Side-chain swaps in a minibinder against the divalent-cation tolerance protein CutA

Target, CutA from Synechococcales: MPMSTDLSLVLTTEADQSKAEALAEQLITGRLAACVTLMPVQSCYRWQGEIERSQEVQLIIKTSPQRLEQLLASLEAIHSYDTPEILHLAARAGAAYGAWALDALSSDDSSSDPAERPGSEHQAG

Starting binder: GEEPLSDQEFRFRAARYRVVLRFLRRRLGADDEDARRFEALLNIFLANPGTPENRRYYRQLKEFGEEVILRLNAQ

Predicted structure:
């Protein structure tokens, strides 16, 4: 394994926990994300001359450069917001987590190999 | 019926679904039936920036785009 693995992080928000969970499940089931972290947040922004605040849920999506194009297109197509936050960053992952993440994105049916780890979604958070 | 999309709403949705079209054409091929149908729906939406019909065209585009993308993600 390389000492580090190239991943992509994608940031997007949803209006509430239910919508965020539904989106995360679709992305993981479709192998577009290895892990999605959900964080309740308050967003602060300028709107019509006023500073506005809204409650929403931040998704931090861990994926690979190879999955990024399909992930971004999927977010554009299925996101509940009409103008969703969609930001993506290059990231370098530690060797063990990166190897697990790439395997989680694979469509290979041998997913019972060492790369499969219980609880990684919780701990990888 | 419905109130037309604002100029800003129209521009943002247009940009959004151009991204989807580019992906569909690359993934499925430009001659693919789904890619061509999505492109046709997008072109109808783009031709109607200031009319009440643009909300109906947007809904048709959105619904088909979601259907195709979700089907691809399930494969």
């Amino acid at each position: 394994m390389p000492m580090s693995t190239d991943l992509s992080l994608v940031l997007t928000t949803e209006a509430d926990q239910s919508k965020a969970e539904a989106l995360a499940e679709q992305l993981i089931t479709g192998r577009l994300a290895a892990c999605v972290t959900l964080m309740p947040v308050q967003s602060c922004y300028r709107w019509q001359g006023e500073i506005e605040r809204s409650q929403e849920v931040q998704l931090i999506i861990k994926t690979s450069p190879q999955r990024l194009e399909q992930l971004l297109a999927s977010l554009e197509a299925i996101h509940s917001y009409d103008t969703p936050e969609i930001l993506h960053l290059a990231a370098r992952a530690g060797a063990a987590y990166g190897a697990w993440a790439l395997d989680a994105l694979s469509s290979d049916d041998s997913s019972s190999d060492p790369a499969e780890r219980p609880g990684s979604e919780h701990q990888a958070g | 019926g419905e109130e037309p999309l604002s100029d800003q709403e129209f521009r943002f949705r247009a940009a959004r679904y151009r991204v989807v079209l580019r992906f569909l054409r690359r993934r499925l091929g430009a001659d693919d039936e789904d890619a061509r149908r999505f492109e046709a729906l997008l072109n109808i939406f783009l031709a109607n920036p200031g009319t009440p019909e643009n909300r109906r065209y947007y809904r048709q585009l959105k619904e088909f785009g979601e259907e195709v993308i979700l089907r691809l993600n399930a494969q």

All structures and binding changes here are computed, not measured, and reflect how a model judges each variant's interface.

Q: The starting binder is the first template. What does V20S+L70E do to it?

A: Predicted binding is greatly reduced. In the template, Val20 on helix 1 rests against target Glu76 and Ala77, while Leu70 on helix 3 covers target Ile78. The variant has no reliable bound position, plausibly because both swaps put polar groups where hydrocarbon meets the target helix. The template stays.

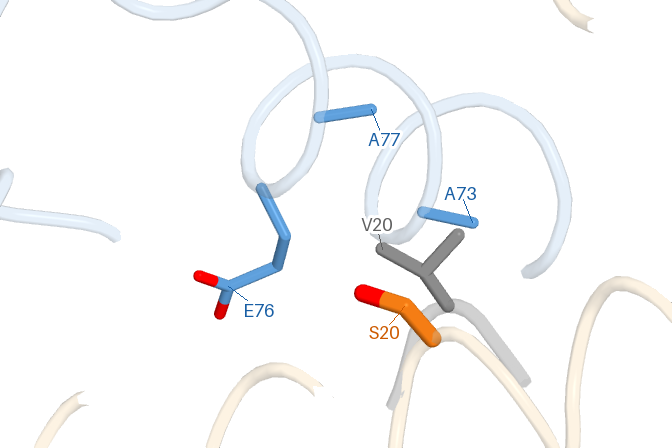
V20S overlaid on the template pose, with the old side chain gray, the new one orange, and target Ala73, Glu76 and Ala77 blue. Only one of the repeated predictions is pictured each time, with dashes for its possible hydrogen bonds; the text follows the consensus of the predictions, so the two can differ.

Q: How does F23Y+N73W fare?

A: It ranks far lower and is dropped. Binder Phe23 lies across target Glu69, Gln70 and Ala73, and binder Asn73 touches target Leu32 while hydrogen bonding to Gln70 and Ser74. Tryptophan may be too bulky for that site, but the variant's placement is too uncertain to tell.

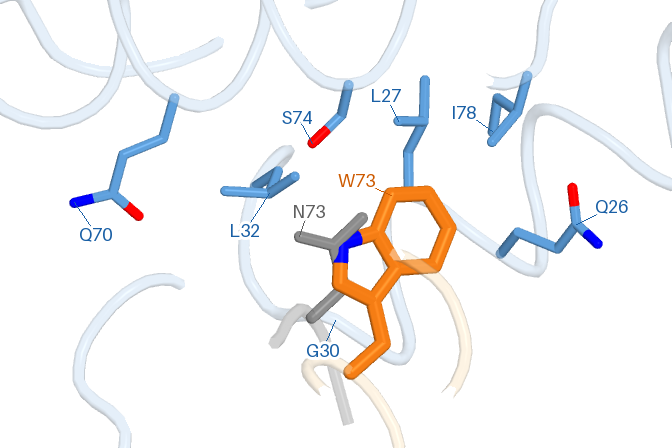
N73W among target residues including Leu32, Gln70 and Ser74.

Q: What follows from R16M+E66P?

A: The pair is predicted to destabilize the complex severely and is not kept. Binder Arg16 hydrogen bonds to the target backbone at Glu76, His79, Tyr81 and Asp82, and forms a salt bridge with Glu76. Methionine can do neither. Proline may also distort helix 3 where binder Glu66 meets target Ile78.

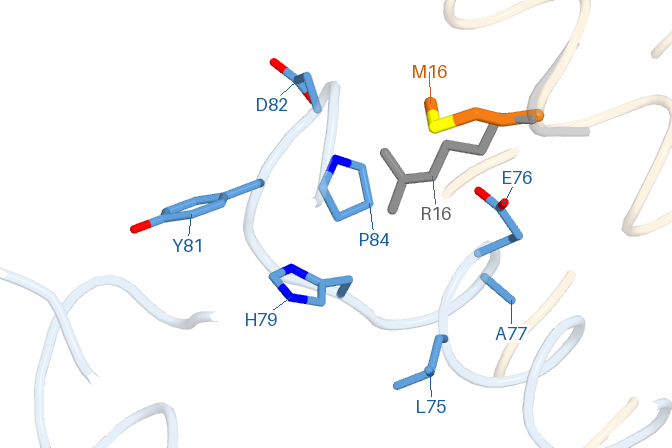
R16M on the template pose, near target Glu76, His79, Tyr81 and Asp82.

Q: What is the effect of L42Y+N73I, on helices 2 and 3?

A: Predicted binding is improved, and this becomes the template. Binder Ile73 gives up asparagine's hydrogen bonds to target Gln70 and Ser74 but stays against Leu32, a nonpolar neighbor that should suit it. Binder position 42 has no lasting target contact before or after, so N73I is the likelier cause, although the trial does not separate them.

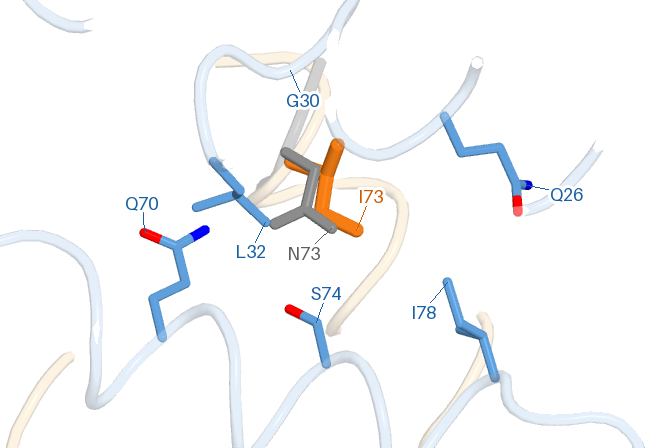
N73I with target Gly30, Leu32, Gln70 and Ser74 nearby.

Q: Where does R16S+F23L+Y58E rank?

A: Far below the template, which stays. Serine is too short to span binder Arg16's backbone partners, and leucine offers less surface than Phe23 to target Glu69, Gln70 and Ala73. Binder Tyr58 only grazes target Asp82, but a glutamate there could repel it. No dependable complex emerges to distinguish these explanations.

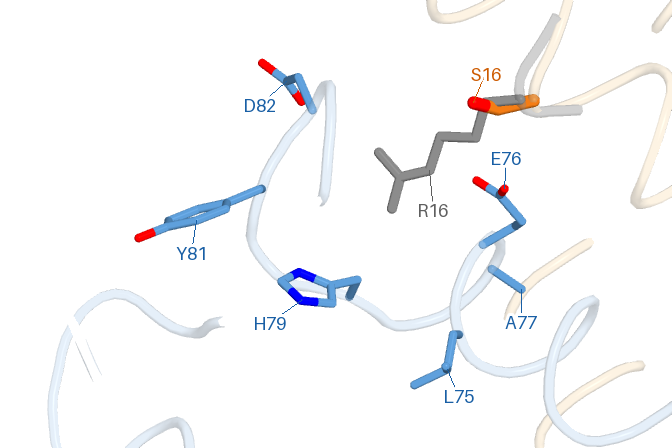
R16S on the template pose, beside target Glu76, His79, Tyr81 and Asp82.

Q: What happens with F23L+L72S?

A: It underperforms badly in silico and is discarded. Binder Leu72 makes only glancing contact with target Gln70, so suspicion falls on losing the broad aromatic ring at binder position 23. Serine could also weaken helix 3, however, and the new contacts cannot be trusted.

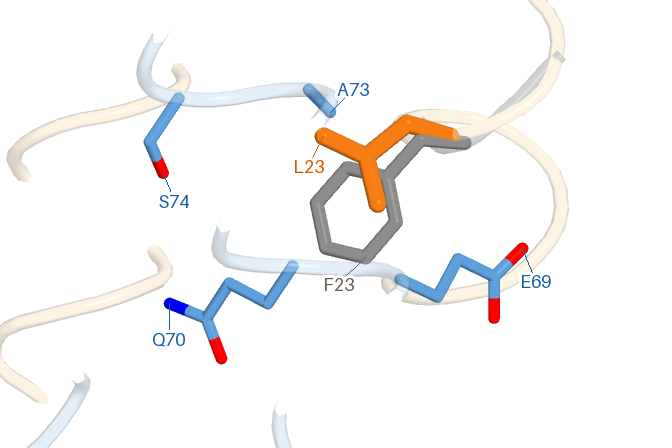
F23L on the template pose, facing target Glu69, Gln70, Ala73 and Ser74.

Q: How does R16W+E66V+L70I compare with the template?

A: It ranks much lower, so none of these swaps is retained. Tryptophan is large but lacks the charge and multiple hydrogen bond donors of binder Arg16. The other swaps put beta-branched residues, which helices accommodate less readily, near target Ala77 and Ile78. Either change could explain why the model cannot place the variant.

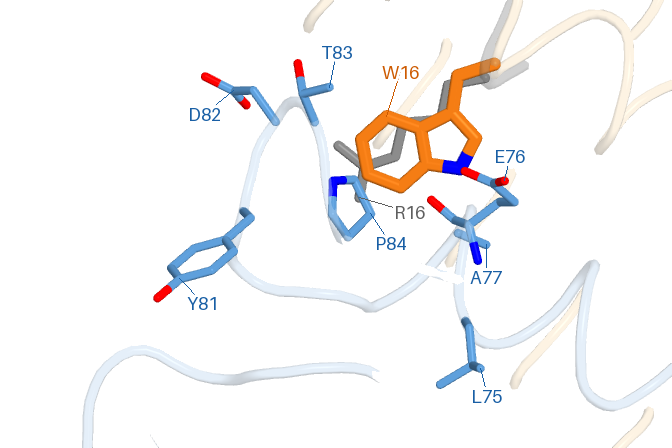
R16W on the template pose, near target Glu76, Tyr81, Asp82 and Pro84.

Q: What does F23Y+I69M do?

A: It is predicted to stabilize the complex and becomes the template. Binder Ile69 touches target Ser74 and Ala77, whereas the longer, flexible Met69 also reaches Ala73 and Ile78. Binder Tyr23 keeps phenylalanine's partners. Elsewhere, binder Arg16 gains contact with target Pro84, and target Asp82 gains packing from binder Tyr58 and a salt bridge from binder Lys62. Methionine's reach is a plausible cause, though not isolated. Tyrosine's acceptance here also points to tryptophan as the trouble in F23Y+N73W.

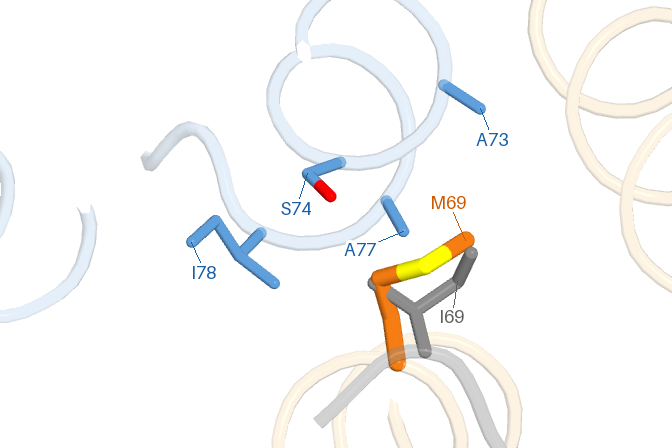
I69M against target Ala73, Ser74, Ala77 and Ile78.

Q: What comes of E66D+L70E, both on helix 3?

A: Predicted binding falls sharply, and the template stands. Binder Glu66 and Leu70 both lean on target Ile78. The variant has no credible bound arrangement, but a carboxylate is presumably a poor substitute for leucine beside this nonpolar residue, consistent with the earlier trial containing L70E.

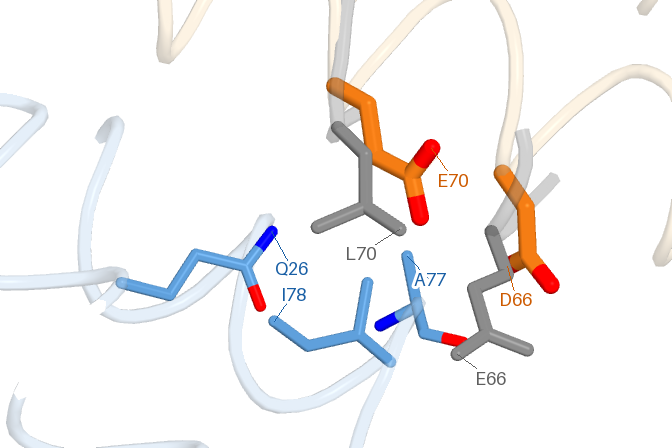
E66D+L70E with target Gln26, Ala77 and Ile78.

Q: How does the model judge Y17F+V19A+G65L?

A: The variant ranks far lower and is set aside. Binder Val19 sits against target Glu76, while binder Tyr17 and Gly65 both skim target Ala77. Alanine may give up useful packing, and leucine may not fit the space glycine leaves. With the docking uncertain, neither idea is confirmed.

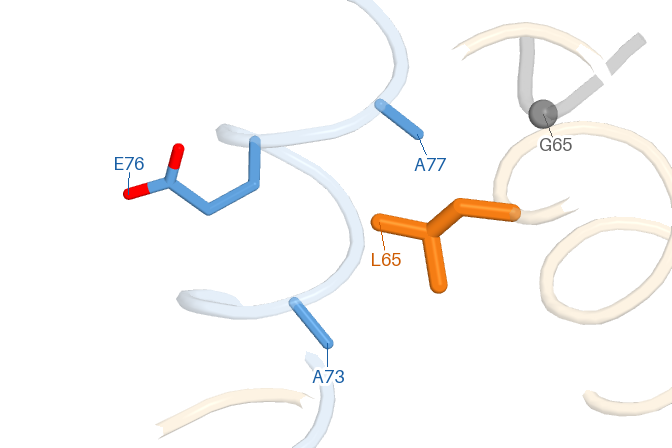
G65L beside target Ala73, Glu76 and Ala77.

Q: What is the result of R16I+Y58L?

A: A large predicted destabilization leaves the template in place. Binder Arg16 hydrogen bonds to the backbone of target Asp82 and its neighbors, and binder Tyr58 also hydrogen bonds to Asp82. Hydrocarbon side chains cannot supply these bonds, which probably leaves this polar loop short of partners.

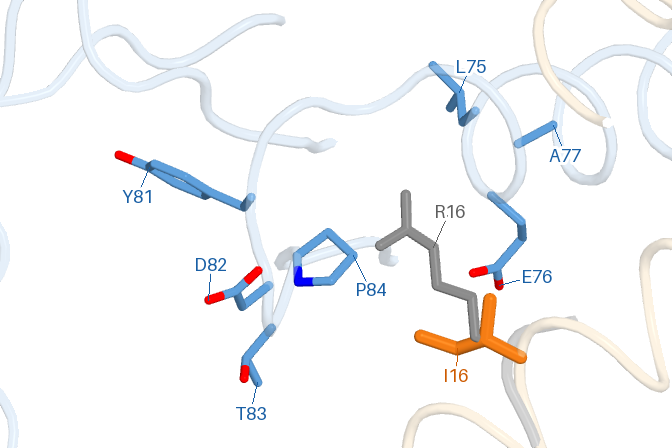
R16I near target Glu76, Tyr81, Asp82 and Pro84.

Q: How does F12L+E66S+M69L perform?

A: It strongly underperforms in silico and is not adopted. Binder Phe12 only brushes target Thr83, but binder Glu66 and Met69 both contact target Ile78. Branched leucine may not follow methionine's path along the target helix, and serine favors helices less than glutamate does. No trustworthy pose shows which matters.

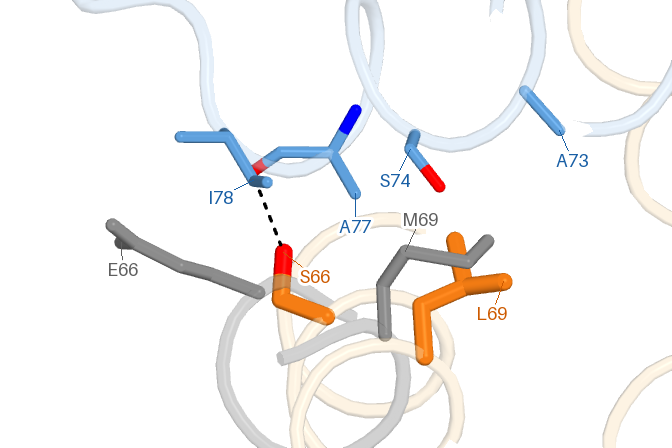
M69L+E66S with target Ala73, Ser74, Ala77 and Ile78.

Q: What about R16K+M69T+I73T?

A: Predicted binding is much reduced, and the template is retained. Lysine keeps binder Arg16's charge but lacks the flat, forked group that bridges several backbone oxygens. The threonines shrink the nonpolar surface that binder Met69 and Ile73 offer to target Ala77, Ile78 and Leu32. Since the swaps come together, lysine alone cannot be blamed.

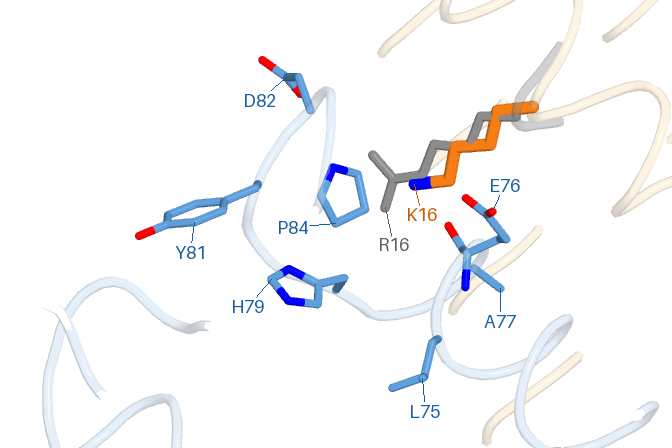
R16K on the template pose, with target Glu76, His79, Tyr81 and Asp82.

Q: Where does F12A+F64V+E66A rank?

A: It ranks higher and takes over as the template. Binder Ala66 still touches target Ile78, so that contact does not need glutamate, and a small, uncharged helix former may suit it better. Binder Ala12 loses a marginal contact with target Thr83, and binder position 64 has no regular target partner either way. The contacts do not establish which swap helps.

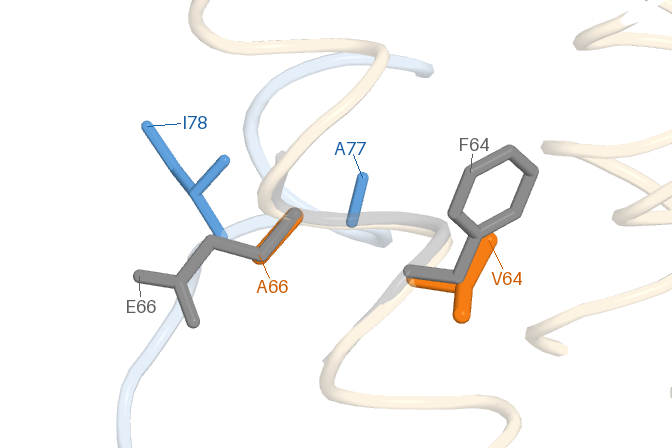
E66A+F64V with target Ala77 and Ile78.

Q: What does Y17M+G65A change?

A: Predicted binding is reduced, so neither swap is kept. Binder Ala65 settles against target Ala77, while Met17 retains only a faint contact with target Glu76. Farther away, binder Tyr58 and Lys62 let go of target Asp82, with Lys62 bonding to the backbone of target His79 instead. The losses at Asp82 may outweigh the new contacts.

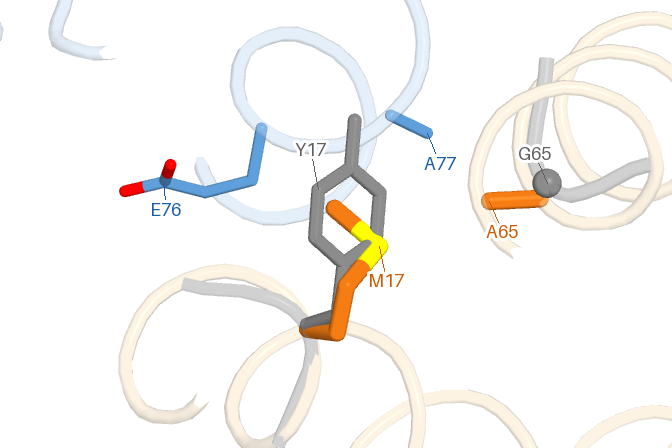
Y17M+G65A beside target Glu76 and Ala77.

Q: How does L70S+L72F+I73T fare?

A: It ranks far below the template and is dropped. Binder Ser70 loses leucine's contacts with target Gln26 and Ile78, and binder Thr73 touches target Gly30 in place of Leu32 and Ser74. Binder Phe72 remains peripheral. Target Ile78 also loses binder Ala66 and Met69, and binder Lys62 loses its salt bridge. Uncovering the nonpolar patch is the likely cost.

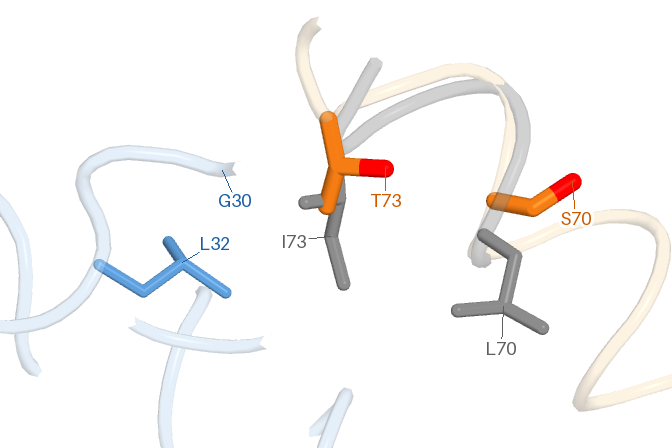
I73T+L70S near target Gly30 and Leu32, with the old binder laid onto the new pose.

Q: What is predicted for R13T+R16P, both on helix 1?

A: The complex is predicted to be greatly destabilized, and the template stays. Binder Thr13 loses arginine's packing and salt bridge with target Asp82. Binder Pro16 still touches target Glu76 but makes neither the salt bridge nor the backbone hydrogen bonds, and it may bend the helix. Binder Val19 and Ile73 lose contacts too. A new hydrogen bond from binder Tyr23 to target Gln70 evidently does not compensate.

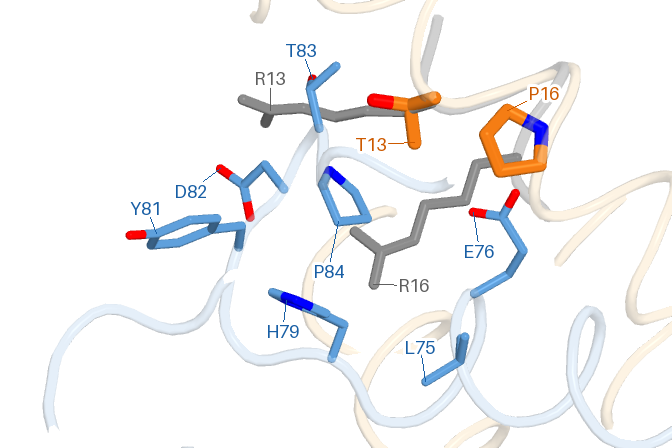
R16P+R13T with target Glu76, His79, Tyr81 and Asp82.

Q: What follows from Y57A+R59A?

A: Predicted binding is essentially unchanged, and the template is kept. Although they flank binder Tyr58, neither position engages the target consistently before or after, which probably explains the tolerance. Binder Arg13 loses its packing against target Asp82 at no evident cost.

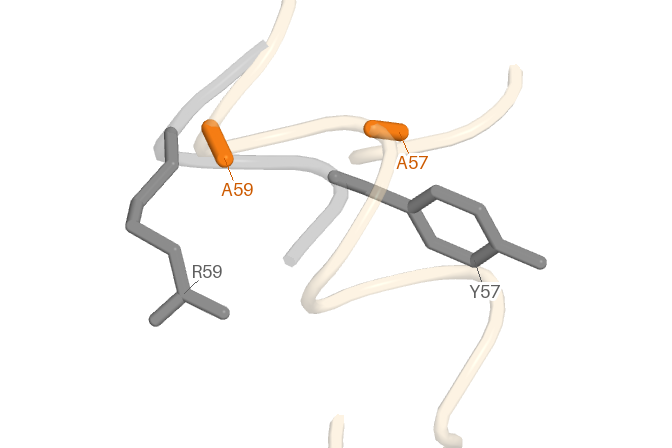
Y57A+R59A, with no target residue close enough to be drawn.

Q: How does Y17M+E33P compare?

A: It underperforms the template in silico and is not carried forward. Binder position 33, on helix 2, has no stable target contact with either residue. Binder Met17 loses tyrosine's light touch on target Ala77, binder Tyr58 releases target Asp82, and binder Met69 leaves target Ile78. Both Y17M trials disturb Tyr58, suggesting that Tyr17 supports the interface indirectly, though the swap is never tested alone.

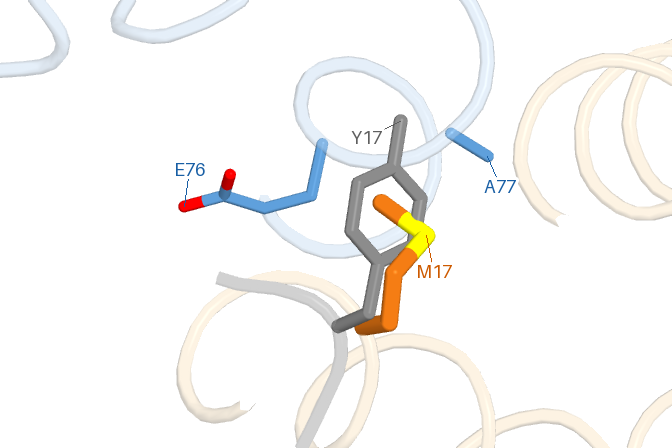
Y17M next to target Glu76 and Ala77.

The best design overall carries F12A+F23Y+L42Y+F64V+E66A+I69M+N73I and ranks far higher than the start, with a confidently predicted interface.

Final binder: GEEPLSDQEFRARAARYRVVLRYLRRRLGADDEDARRFEALYNIFLANPGTPENRRYYRQLKEVGAEVMLRLIAQ

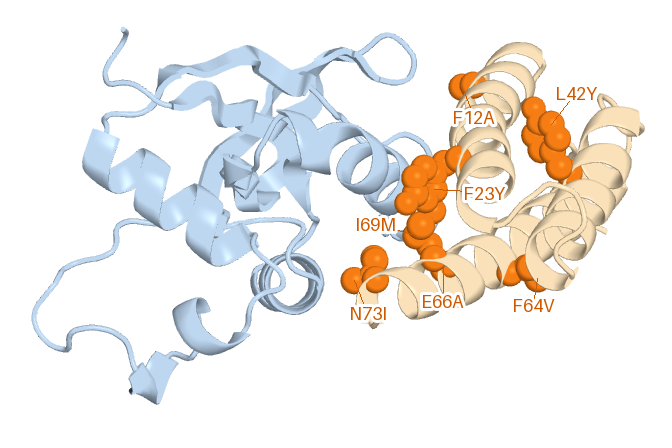
The whole final complex, with the target pale blue, the binder pale orange and side chains that differ from the start as orange spheres.

The predictions favor a binder that meets CutA's loop with polar groups and its neighboring helix with close nonpolar packing. On the polar side, they favor arginine at binder position 16, where it bonds to the target backbone and pairs with Glu76. Every variant replacing it ranks far lower, though always with other swaps present. Binder Arg13, Tyr58 and Lys62 supply positive charges and a hydrogen bond to target Asp82, and binder Arg26 pairs with target Glu69.

Along the target helix, the favored binder has compact valines at 19 and 20, an aromatic ring at 23, a small alanine at 66 and a flexible methionine at 69. Its Leu70 and Ile73 cover target Ile78 and Leu32. Binder Tyr17 appears worth keeping despite its slight contact, whereas positions 57 and 59 tolerate alanine.

Judging from these combined swaps, the predictions disfavor polar or charged residues at binder position 70, threonine or tryptophan at 73, leucine at 23 or 65, proline within the contacting helices, and changes that pull the binder's polar groups away from target Asp82.